# Fitting a nanobody to a surface of helices and strands

A protein surface that mixes charged groups, hydrophobic side chains and exposed backbone poses a chemical problem: a binder must cover the greasy parts while replacing the hydrogen bonds that polar groups lose with their water. Here that surface belonged to a putative DNA-binding domain-containing protein from Rhodanobacteraceae.

Target sequence: MSGLRAMQRQLADALRADAMPHLASLHGDGVADATSRLAVYHHGYRLRLVEALRTEFPGLALLAGKRFANVLHDYVTAHPSTHFNIRWHGEGLADFLAYASPWCERPALAEMAQLDWAISTAFDAADHPTITASELAHVPPDGWATLRLHPLPHARVLRVTHNIAALRRAADRGTARPALRRLRQPRHLLVWRPALEVRYRPVAPAEFPALQAALHGETFAKLCERLAQRHGARSALPRMAALLGQWMNEGLIGRLDTT

Starting nanobody: DVQLVESGGGLVQPGGSLRLSCAASGFTVSDYTSGWFRQAPGKEREFIGTIGSRTGSAWYAVSEKGRFTISRDNSKNTLYLQMNSLRPEDTAVYYCARRDLGILDLDFAYWGQGTLVTVSS

A model of the two together, with the target as the first chain:
């Protein structure tokens, strides 16, 4: 009884840590049979992890091509799940690709994994209302300087140096993979889910300072100040008003805070 | 203001253990991805691992597998790096860092001052 429990715990630990040699050191008449059962269970669990990651990372699958299986194998080996829900196992994949050889030599892999994960987590995020024009209209004139415009909680802005959005769109549409291309300048992508569908789009360089400030919870006055620093004081307020109109149309803002 | 303050560094003998702390202020640690880095004298900064915002799951550089553990205590708004089986080559300044929201270009936006760990007999 206790020996079987110890074996089952070792099986679970081996699957998480890929520690097959540890089990082999427990030699006995049943060792070969126990090793065979561990190998079958270990293979099945890893297959389920790989299948889950493939579903979560369709852009990375397209970009990595034949190397995708190797990416997932290396990642699962280096990052055995300690999380009960294997669905969230992919949280570390972009960081793994960014820092682990040989994958760190191709920054586009980590960037694509970031986009895939941001889309996946936005899809699974709790529904959140967006602010209405009526709510905004009720802000008194003297409240605007300290107003905070909070984007939806799942909204993310990703920095990219490659044509990641085009590659992800190809993966979603099932079309031929575009050639991977380095951008002339780094760009940002916004990912959010204003209703039922996850959206993503480029962030204009002129928009980014205000959007970053909003994500950081800065006041409307501070957003205007950042635009003034980039575009000059005279144009800052009209530009911020245009951006606010855009953000309202896009359903980006989930909460107003006047404190 | 966002601040990260590392502590717990010091002199330790080879084979010893040490736990580093990173006290965070100006933000909630569970809302962001955070990481640990180190820089040995004359070397480039080296990634140790990250801890994810949603799950609190940690991911590690392959070379540090099994010796180092990243954790957090949300009630103290603090990150930890538990280091075991320390070797002289682990001698470095250790940094904690926090990623900016949604900016995943591999840059960490906020850094602590660092804490020195010396592994010497």
């Amino acid at each position: 009884m206790s020996g079987l429990r110890a074996m089952q715990r070792q099986l679970a630990d081996a699957l998480r840590a890929d520690a097959m040699p540890h089990l082999a050191s427990l030699h006995g008449d049943g060792v070969a049979d126990a090793t065979s059962r561990l190998a079958v269970y270990h293979h099945g669990y890893r297959l389920r992890l790989v299948e889950a990651l493939r579903t979560e990372f369709p852009g990375l699958a397209l970009l990595a091509g034949k190397r995708f299986a190797n990416v997932l194998h290396d990642y699962v080996t280096a990052h055995p799940s300690t999380h009960f829900n294997i669905r969230w196992h992919g949280e570390g994949l972009a960081d793994f690709l960014a820092y682990a050889s040989p994958w760190c030599e191709r920054p586009a892999l980590a960037e694509m994994a970031q986009l895939d994960w941001a889309i996946s987590t936005a899809f699974d995020a709790a529904d959140h209302p967006t602010i209405t024009a009526s709510e905004l209209a009720h802000v008194p004139p003297d409240g605007w300087a300290t107003l905070r415009l909070h984007p939806l909680p799942h909204a993310r802005v990703l920095r990219v140096t490659h044509n990641i959005a085009a590659l992800r769109r190809a993966a979603d549409r099932g079309t031929a993979r575009p050639a991977l291309r380095r951008l002339r300048q780094p760009r940002h992508l916004l990912v959010w889910r204003p209703a039922l569908e996850v959206r993503y789009r480029p962030v204009a360089p002129a928009e980014f300072p205000a959007l970053q400030a909003a994500l950081h919870g800065e006041t409307f006055a501070k957003l205007c100040e950042r635009l003034a620093q980039r575009h000059g004081a005279r144009s800052a307020l009209p530009r911020m008003a245009a951006l606010l109109g855009q953000w309202m149309n896009e359903g980006l803002i989930g909460r107003l805070d006047t404190t | 203001d966002v601040q990260l303050v590392e502590s717990g560094g010091g002199l330790v003998q080879p084979g010893g253990s040490l736990r580093l702390s990173c006290a965070a202020s100006g933000f909630t640690v569970s809302d962001y991805t955070s990481g640990w880095f180190r820089q040995a004298p004359g070397k480039e900064r080296e990634f140790i691992g990250t801890i994810g915002s949603r799950t609190g799951s940690a991911w590690y550089a392959v070379s540090e597998k099994g010796r180092f553990t990243i954790s957090r205590d949300n009630s103290k708004n603090t990150l930890y790096l538990q280091m075991n089986s320390l070797r002289p080559e682990d001698t470095a300044v250790y940094y904690c860092a926090r990623r900016d929201l949604g900016i995943l270009d591999l840059d960490f936006a906020y850094w602590g001052q660092g804490t020195l760990v010396t592994v010497s007999s």

All structures and binding changes were computed, not measured in the lab. Numbering runs sequentially along each chain, without an antibody scheme. Each step was compared with the parent sequence, the best design up to that point.

## 1. L101E

L101E in CDR3 was predicted to improve binding and was kept. Leucine had grazed target Arg156, whereas glutamate brushed target Leu215 and His216. Such faint contacts did not explain the gain.

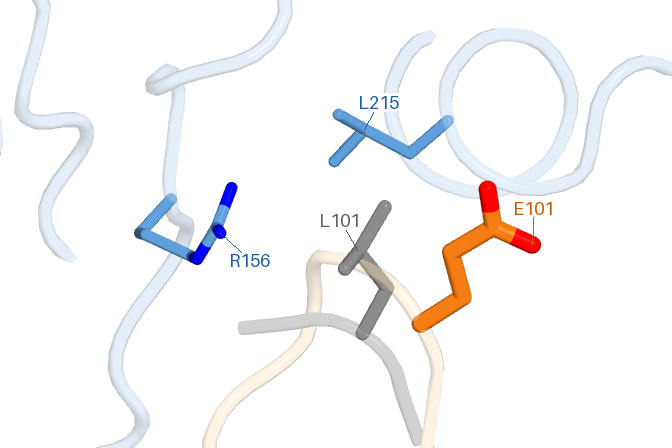
L101E near Arg156 and Leu215, with the old side chain gray, the new one orange and target residues blue. Each close-up shows one of several predicted models, with close polar atoms joined by dashes; the text counts only contacts that most of the models share.

## 2. T55F/D100N/E101Y/I103V

T55F/D100N/E101Y/I103V came out far behind in the prediction and was dropped. In the parent sequence, Thr55 in CDR2 hydrogen-bonded to target Glu91 and Asp100 in CDR3 to target His216, while Ile103 lay against target Val157, Phe208, Gln212 and Leu215. The variant could not be placed reliably, leaving the cause unresolved.

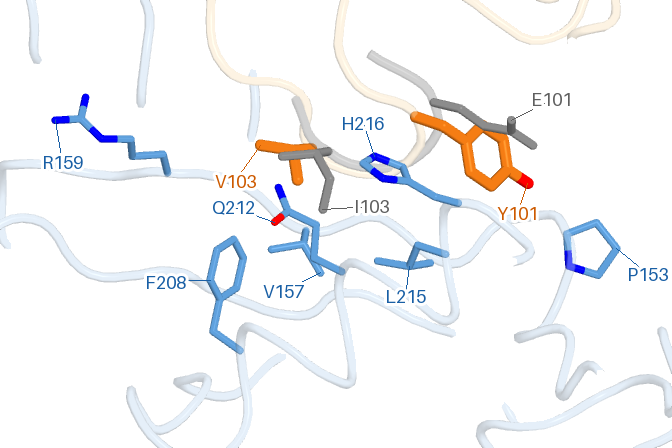
I103V and E101Y near target Val157, Phe208, Gln212 and His216.

## 3. W59E/I103R

W59E/I103R was predicted to impair binding severely and was rejected. In CDR2, Trp59 had covered target Tyr75, His79, Phe96, Tyr99 and Ala100; glutamate reached only Asp95 and Phe96. Binder Arg103 hardly touched the patch isoleucine had occupied, and Leu106 lost contacts too. Placing charges on two largely hydrophobic patches was probably costly.

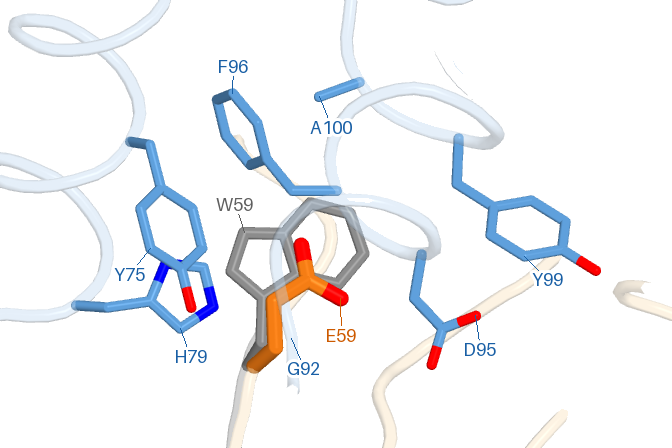
W59E near target Tyr75, His79, Phe96 and Tyr99.

## 4. S53G/L106D

S53G/L106D diminished predicted binding, so the parent sequence stood. Gly53 in CDR2 kept a backbone hydrogen bond to target Glu91 but lost serine's additional bond. Asp106 in CDR3 kept the backbone bond to target Tyr99 but gave up leucine's packing against Ala98, Ala110 and Gln114, a patch that may suit a carboxylate poorly.

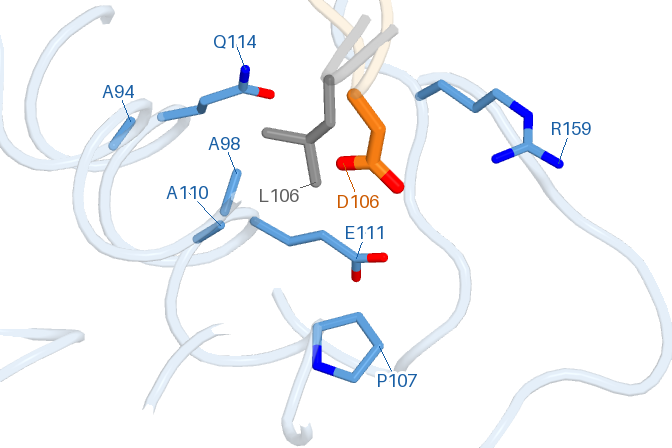
L106D near target Ala98, Ala110 and Gln114.

## 5. E101G/F108I

The CDR3 pair E101G/F108I fell far behind in the prediction and was discarded. Gly101 grazed target Arg156 instead of Leu215 and His216, and Ile108 lost phenylalanine's light touch on target Tyr99. These small changes did not account for so large a drop, though altered loop shape might.

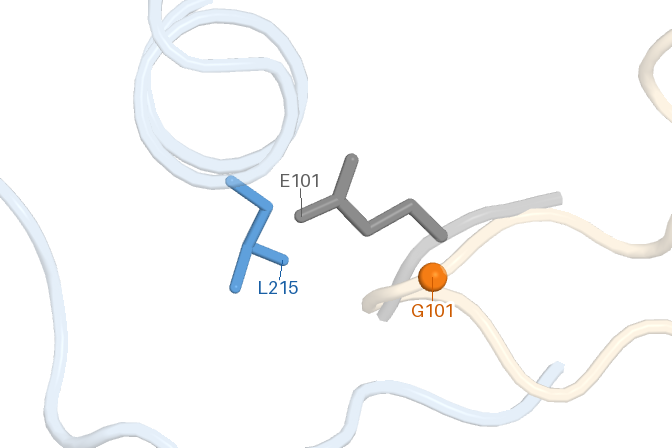
E101G near target Leu215.

## 6. G52Y/G102F

G52Y/G102F was predicted to boost binding and became the parent sequence. Where glycine had only brushed target Glu91, Tyr52 in CDR2 rested on Glu91 and Gly92 and hydrogen-bonded to Asp95. Phe102 in CDR3 retained the backbone pairing with target Val157 and added contact with Leu215. Filling these spaces apparently outweighed the loss of backbone bonds from binder residues 53–55 to target Glu91.

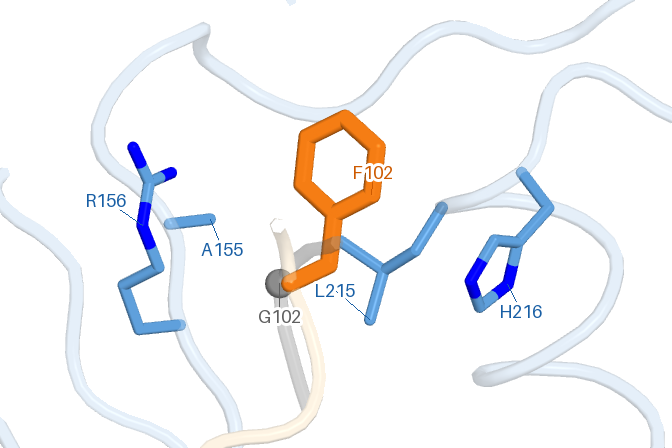
G102F near target Arg156, Leu215 and His216.

## 7. F102Y/I103W

With F102Y/I103W, predicted binding was impaired, and neither substitution was kept. Tyr102 made the same contacts as phenylalanine, while Trp103 traded target His216 for His188. Despite new contacts elsewhere, binder Leu104 lost its backbone pairing with target Arg159, suggesting that the extra bulk shifted CDR3.

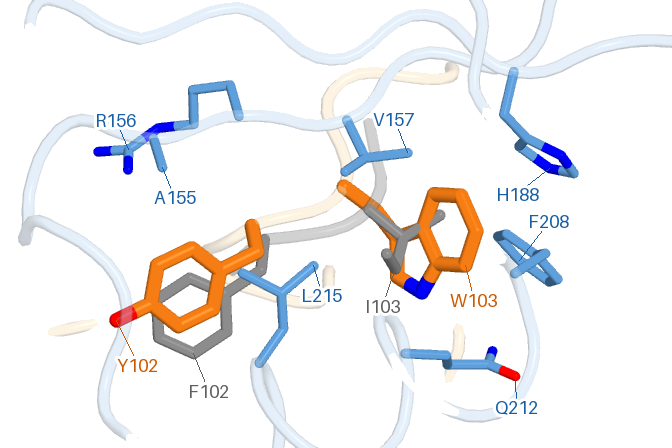
I103W and F102Y near target Val157, His188, Phe208 and Leu215.

## 8. E101P/F102G

E101P/F102G came out behind in the prediction and was set aside. Pro101 met target His216 but lacked glutamate's backbone bond to Arg156, and Gly102 no longer reached target Leu215. Binder Leu104 again lost its pairing with target Arg159, perhaps because adjacent proline and glycine disfavored an extended backbone.

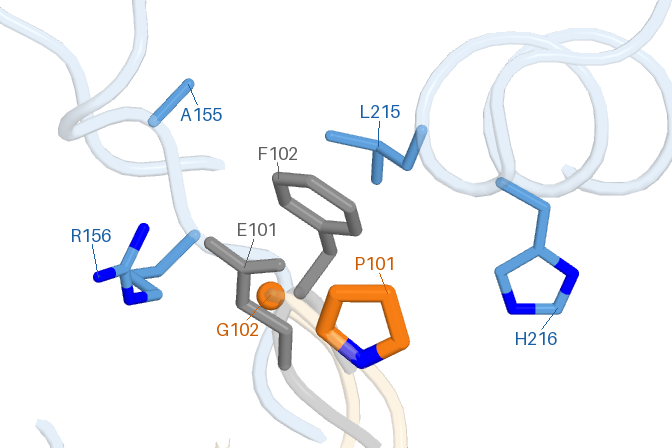
F102G and E101P near target Arg156, Leu215 and His216.

## 9. T50Y/D100N/D105Q/D107R

T50Y/D100N/D105Q/D107R was predicted to diminish binding sharply and was rejected. Binder Asp100 and Asp105 had engaged target His216 and Arg159, while binder Thr50 and Asp107 had skimmed target Asp95 and Tyr99. No dependable arrangement emerged for the variant. Removing three negative charges from CDR3 or crowding CDR2 could have been responsible.

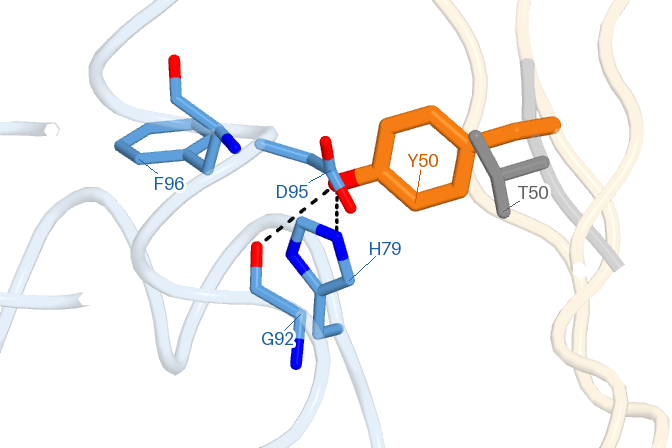
T50Y near target His79, Asp95 and Phe96.

## 10. T50I/Y52F

T50I/Y52F left predicted binding about level, and the parent sequence stayed. Ile50 pressed more closely on target Asp95 than threonine had, while Phe52 replaced tyrosine's hydrogen bond to that residue with packing. Either the hydroxyl mattered little or the added packing compensated.

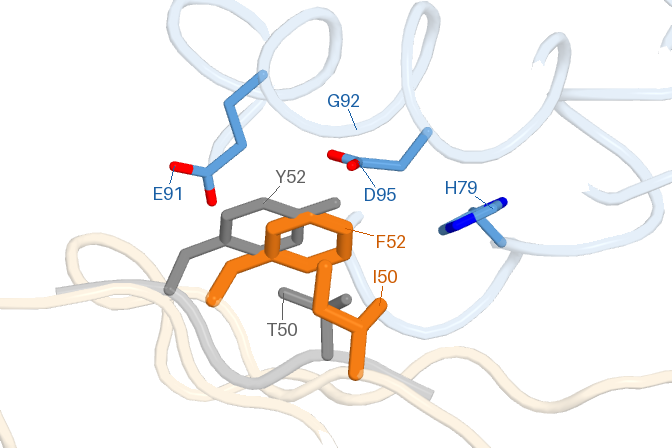
Y52F and T50I near target Glu91, Gly92 and Asp95.

## 11. R54L/A58T/F102V/L106I

R54L/A58T/F102V/L106I came out ahead in the prediction and was carried forward. In CDR2, Leu54 lost arginine's contact with target Trp88, and position 58 still had no steady partner. Binder Val102 and Ile106 preserved their predecessors' contacts, while Asp105 gained a salt bridge to target Arg159. Beta-branched residues may have favored an extended CDR3, but no substitution was tested alone.

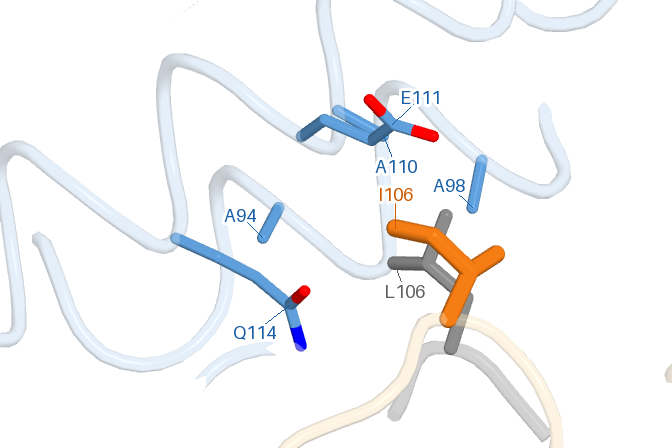
L106I near target Ala98, Ala110 and Gln114.

## 12. S57G/I106V

Predicted binding improved with S57G/I106V, giving a new parent sequence. Gly57 in CDR2 lost serine's hydrogen bond to target His83, and Val106 only skimmed isoleucine's former patch. Meanwhile, binder Tyr52 moved its hydrogen bond from target Asp95 to His79 and packed against both. The benefit may therefore have been indirect, through a resettling of CDR2.

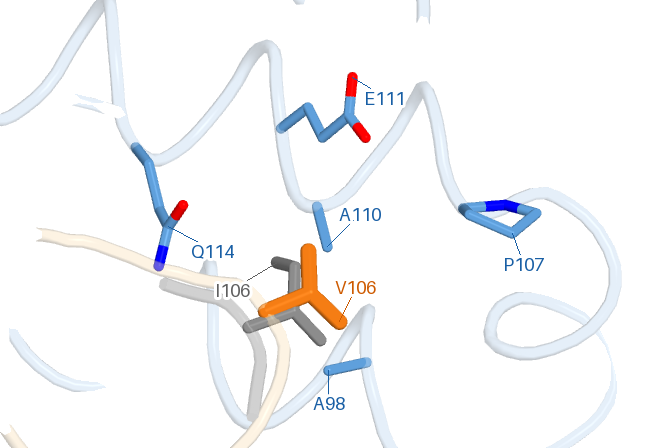
I106V near target Ala98, Ala110 and Gln114.

## 13. Y52G/T58A

Y52G/T58A was predicted to impair binding and was dropped. Gly52 merely grazed target Glu91, whereas tyrosine had spanned His79, Glu91, Gly92 and Asp95. Binder position 58 made only glancing contact either way, so the missing ring was the likelier cause.

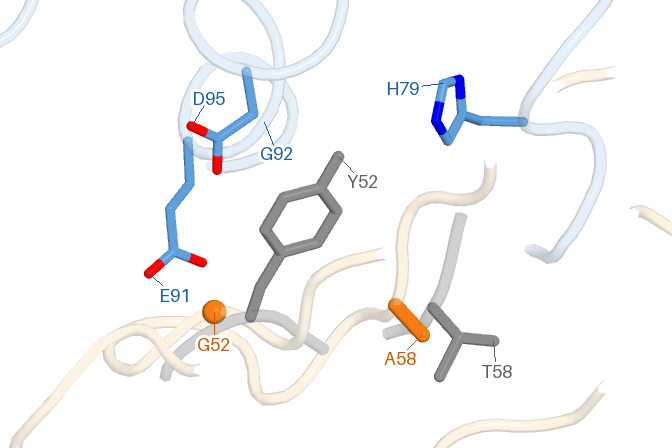
Y52G and T58A near target His79, Glu91, Gly92 and Asp95.

## 14. D105E

D105E made no appreciable difference to predicted binding and was not adopted. Glutamate kept the backbone bond to target Gln114 and the packing against Arg159 but lost the salt bridge, suggesting that this ion pair was dispensable.

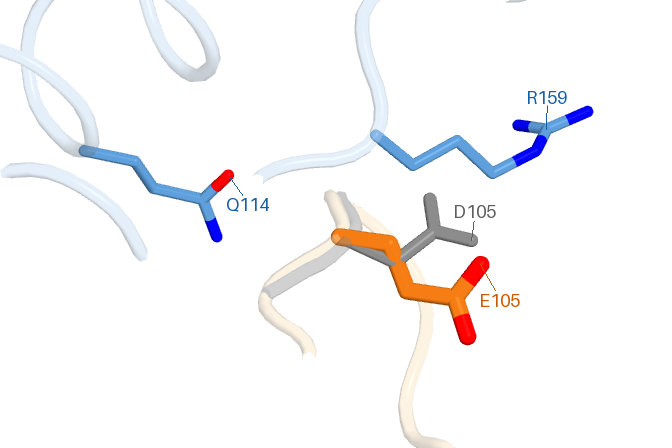
D105E near target Gln114 and Arg159.

## 15. D100L

On its own, D100L was predicted to diminish binding greatly, and it was rejected. Aspartate had hydrogen-bonded to and rested against target His216, which leucine scarcely reached. A hydrocarbon side chain cannot replace that polar interaction, which probably explains the loss.

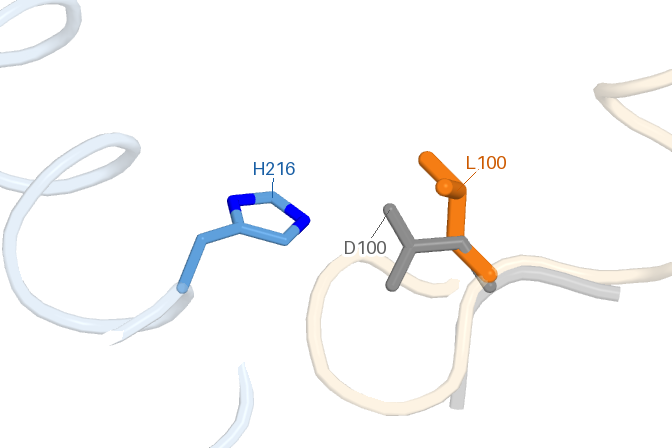
D100L near target His216.

## 16. L54R/T55G/R99K/V102G

The prediction put L54R/T55G/R99K/V102G behind the parent sequence, which was retained. Arg54 still lay against target Trp88 and Glu91, but binder positions 54 and 55 lost their hydrogen bonds to the latter. Lys99 in CDR3 preserved arginine's salt bridge to target Asp95, while Gly102 lost valine's packing on target Arg156 and Leu215. Losses in either loop could have mattered.

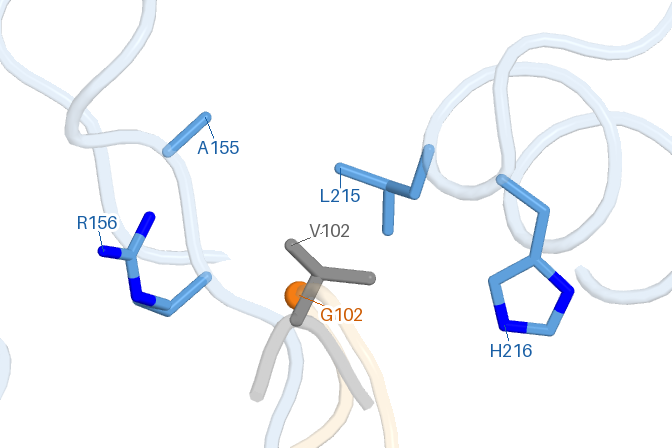
V102G near target Arg156 and Leu215.

## 17. L54I/V102T

L54I/V102T came out about even in the prediction and was not kept. Ile54 reproduced leucine's contacts. Thr102 lost packing on target Arg156 but still paired with Val157 and touched Leu215, plausibly because threonine shares valine's branched shape.

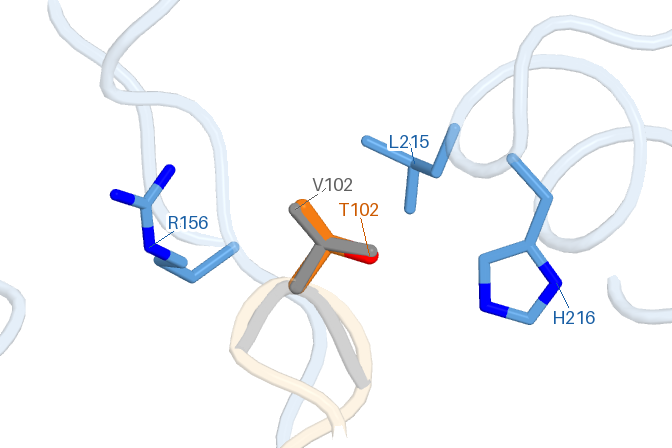
V102T near target Arg156, Leu215 and His216.

## What this target wants from a binder

The best design came from step 12 and was predicted to bind far better than the start, with a confidently modelled interface.

Its sequence: DVQLVESGGGLVQPGGSLRLSCAASGFTVSDYTSGWFRQAPGKEREFIGTIYSLTGGTWYAVSEKGRFTISRDNSKNTLYLQMNSLRPEDTAVYYCARRDEVILDVDFAYWGQGTLVTVSS

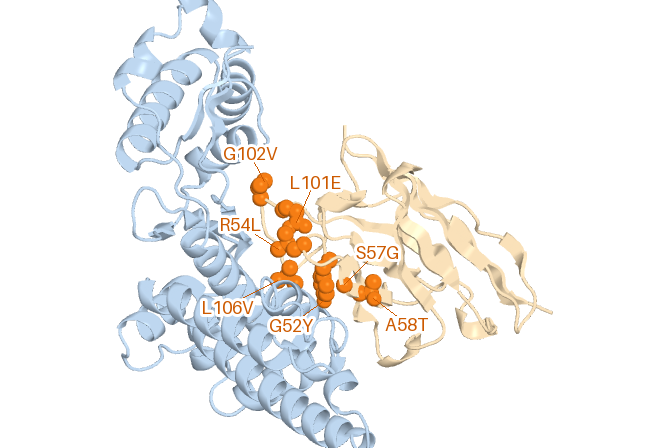
The whole complex, with the target pale blue, the binder pale orange and side chains that differ from the start as orange spheres.

In CDR3, the predictions favored aspartate at 100 facing target His216, the clearest requirement isolated by one substitution. They preferred glutamate to leucine at 101 and accepted either acidic residue at 105. Binder Val102 and Leu104 paired backbones with the target strand at Val157 and Arg159. Position 102 did well with a side chain reaching target Leu215, whether valine, threonine or phenylalanine. Isoleucine suited 103, against target Phe208, and an aliphatic residue suited 106.

On the helical face, the favored designs placed an aromatic ring at binder position 52 over target Glu91 and Gly92, Thr55 within bonding reach of target Glu91, and a positive charge at binder position 99 beside target Asp95. Binder Trp59 and Phe108, with framework Phe37 and Phe47, gathered around target Tyr99.

The predictions argued against losing binder Asp100. Less directly, since these substitutions came in combinations, they also disfavored charges at binder positions 59, 103 or 106, tryptophan at 103, and glycine at 52, 55, 101 or 102.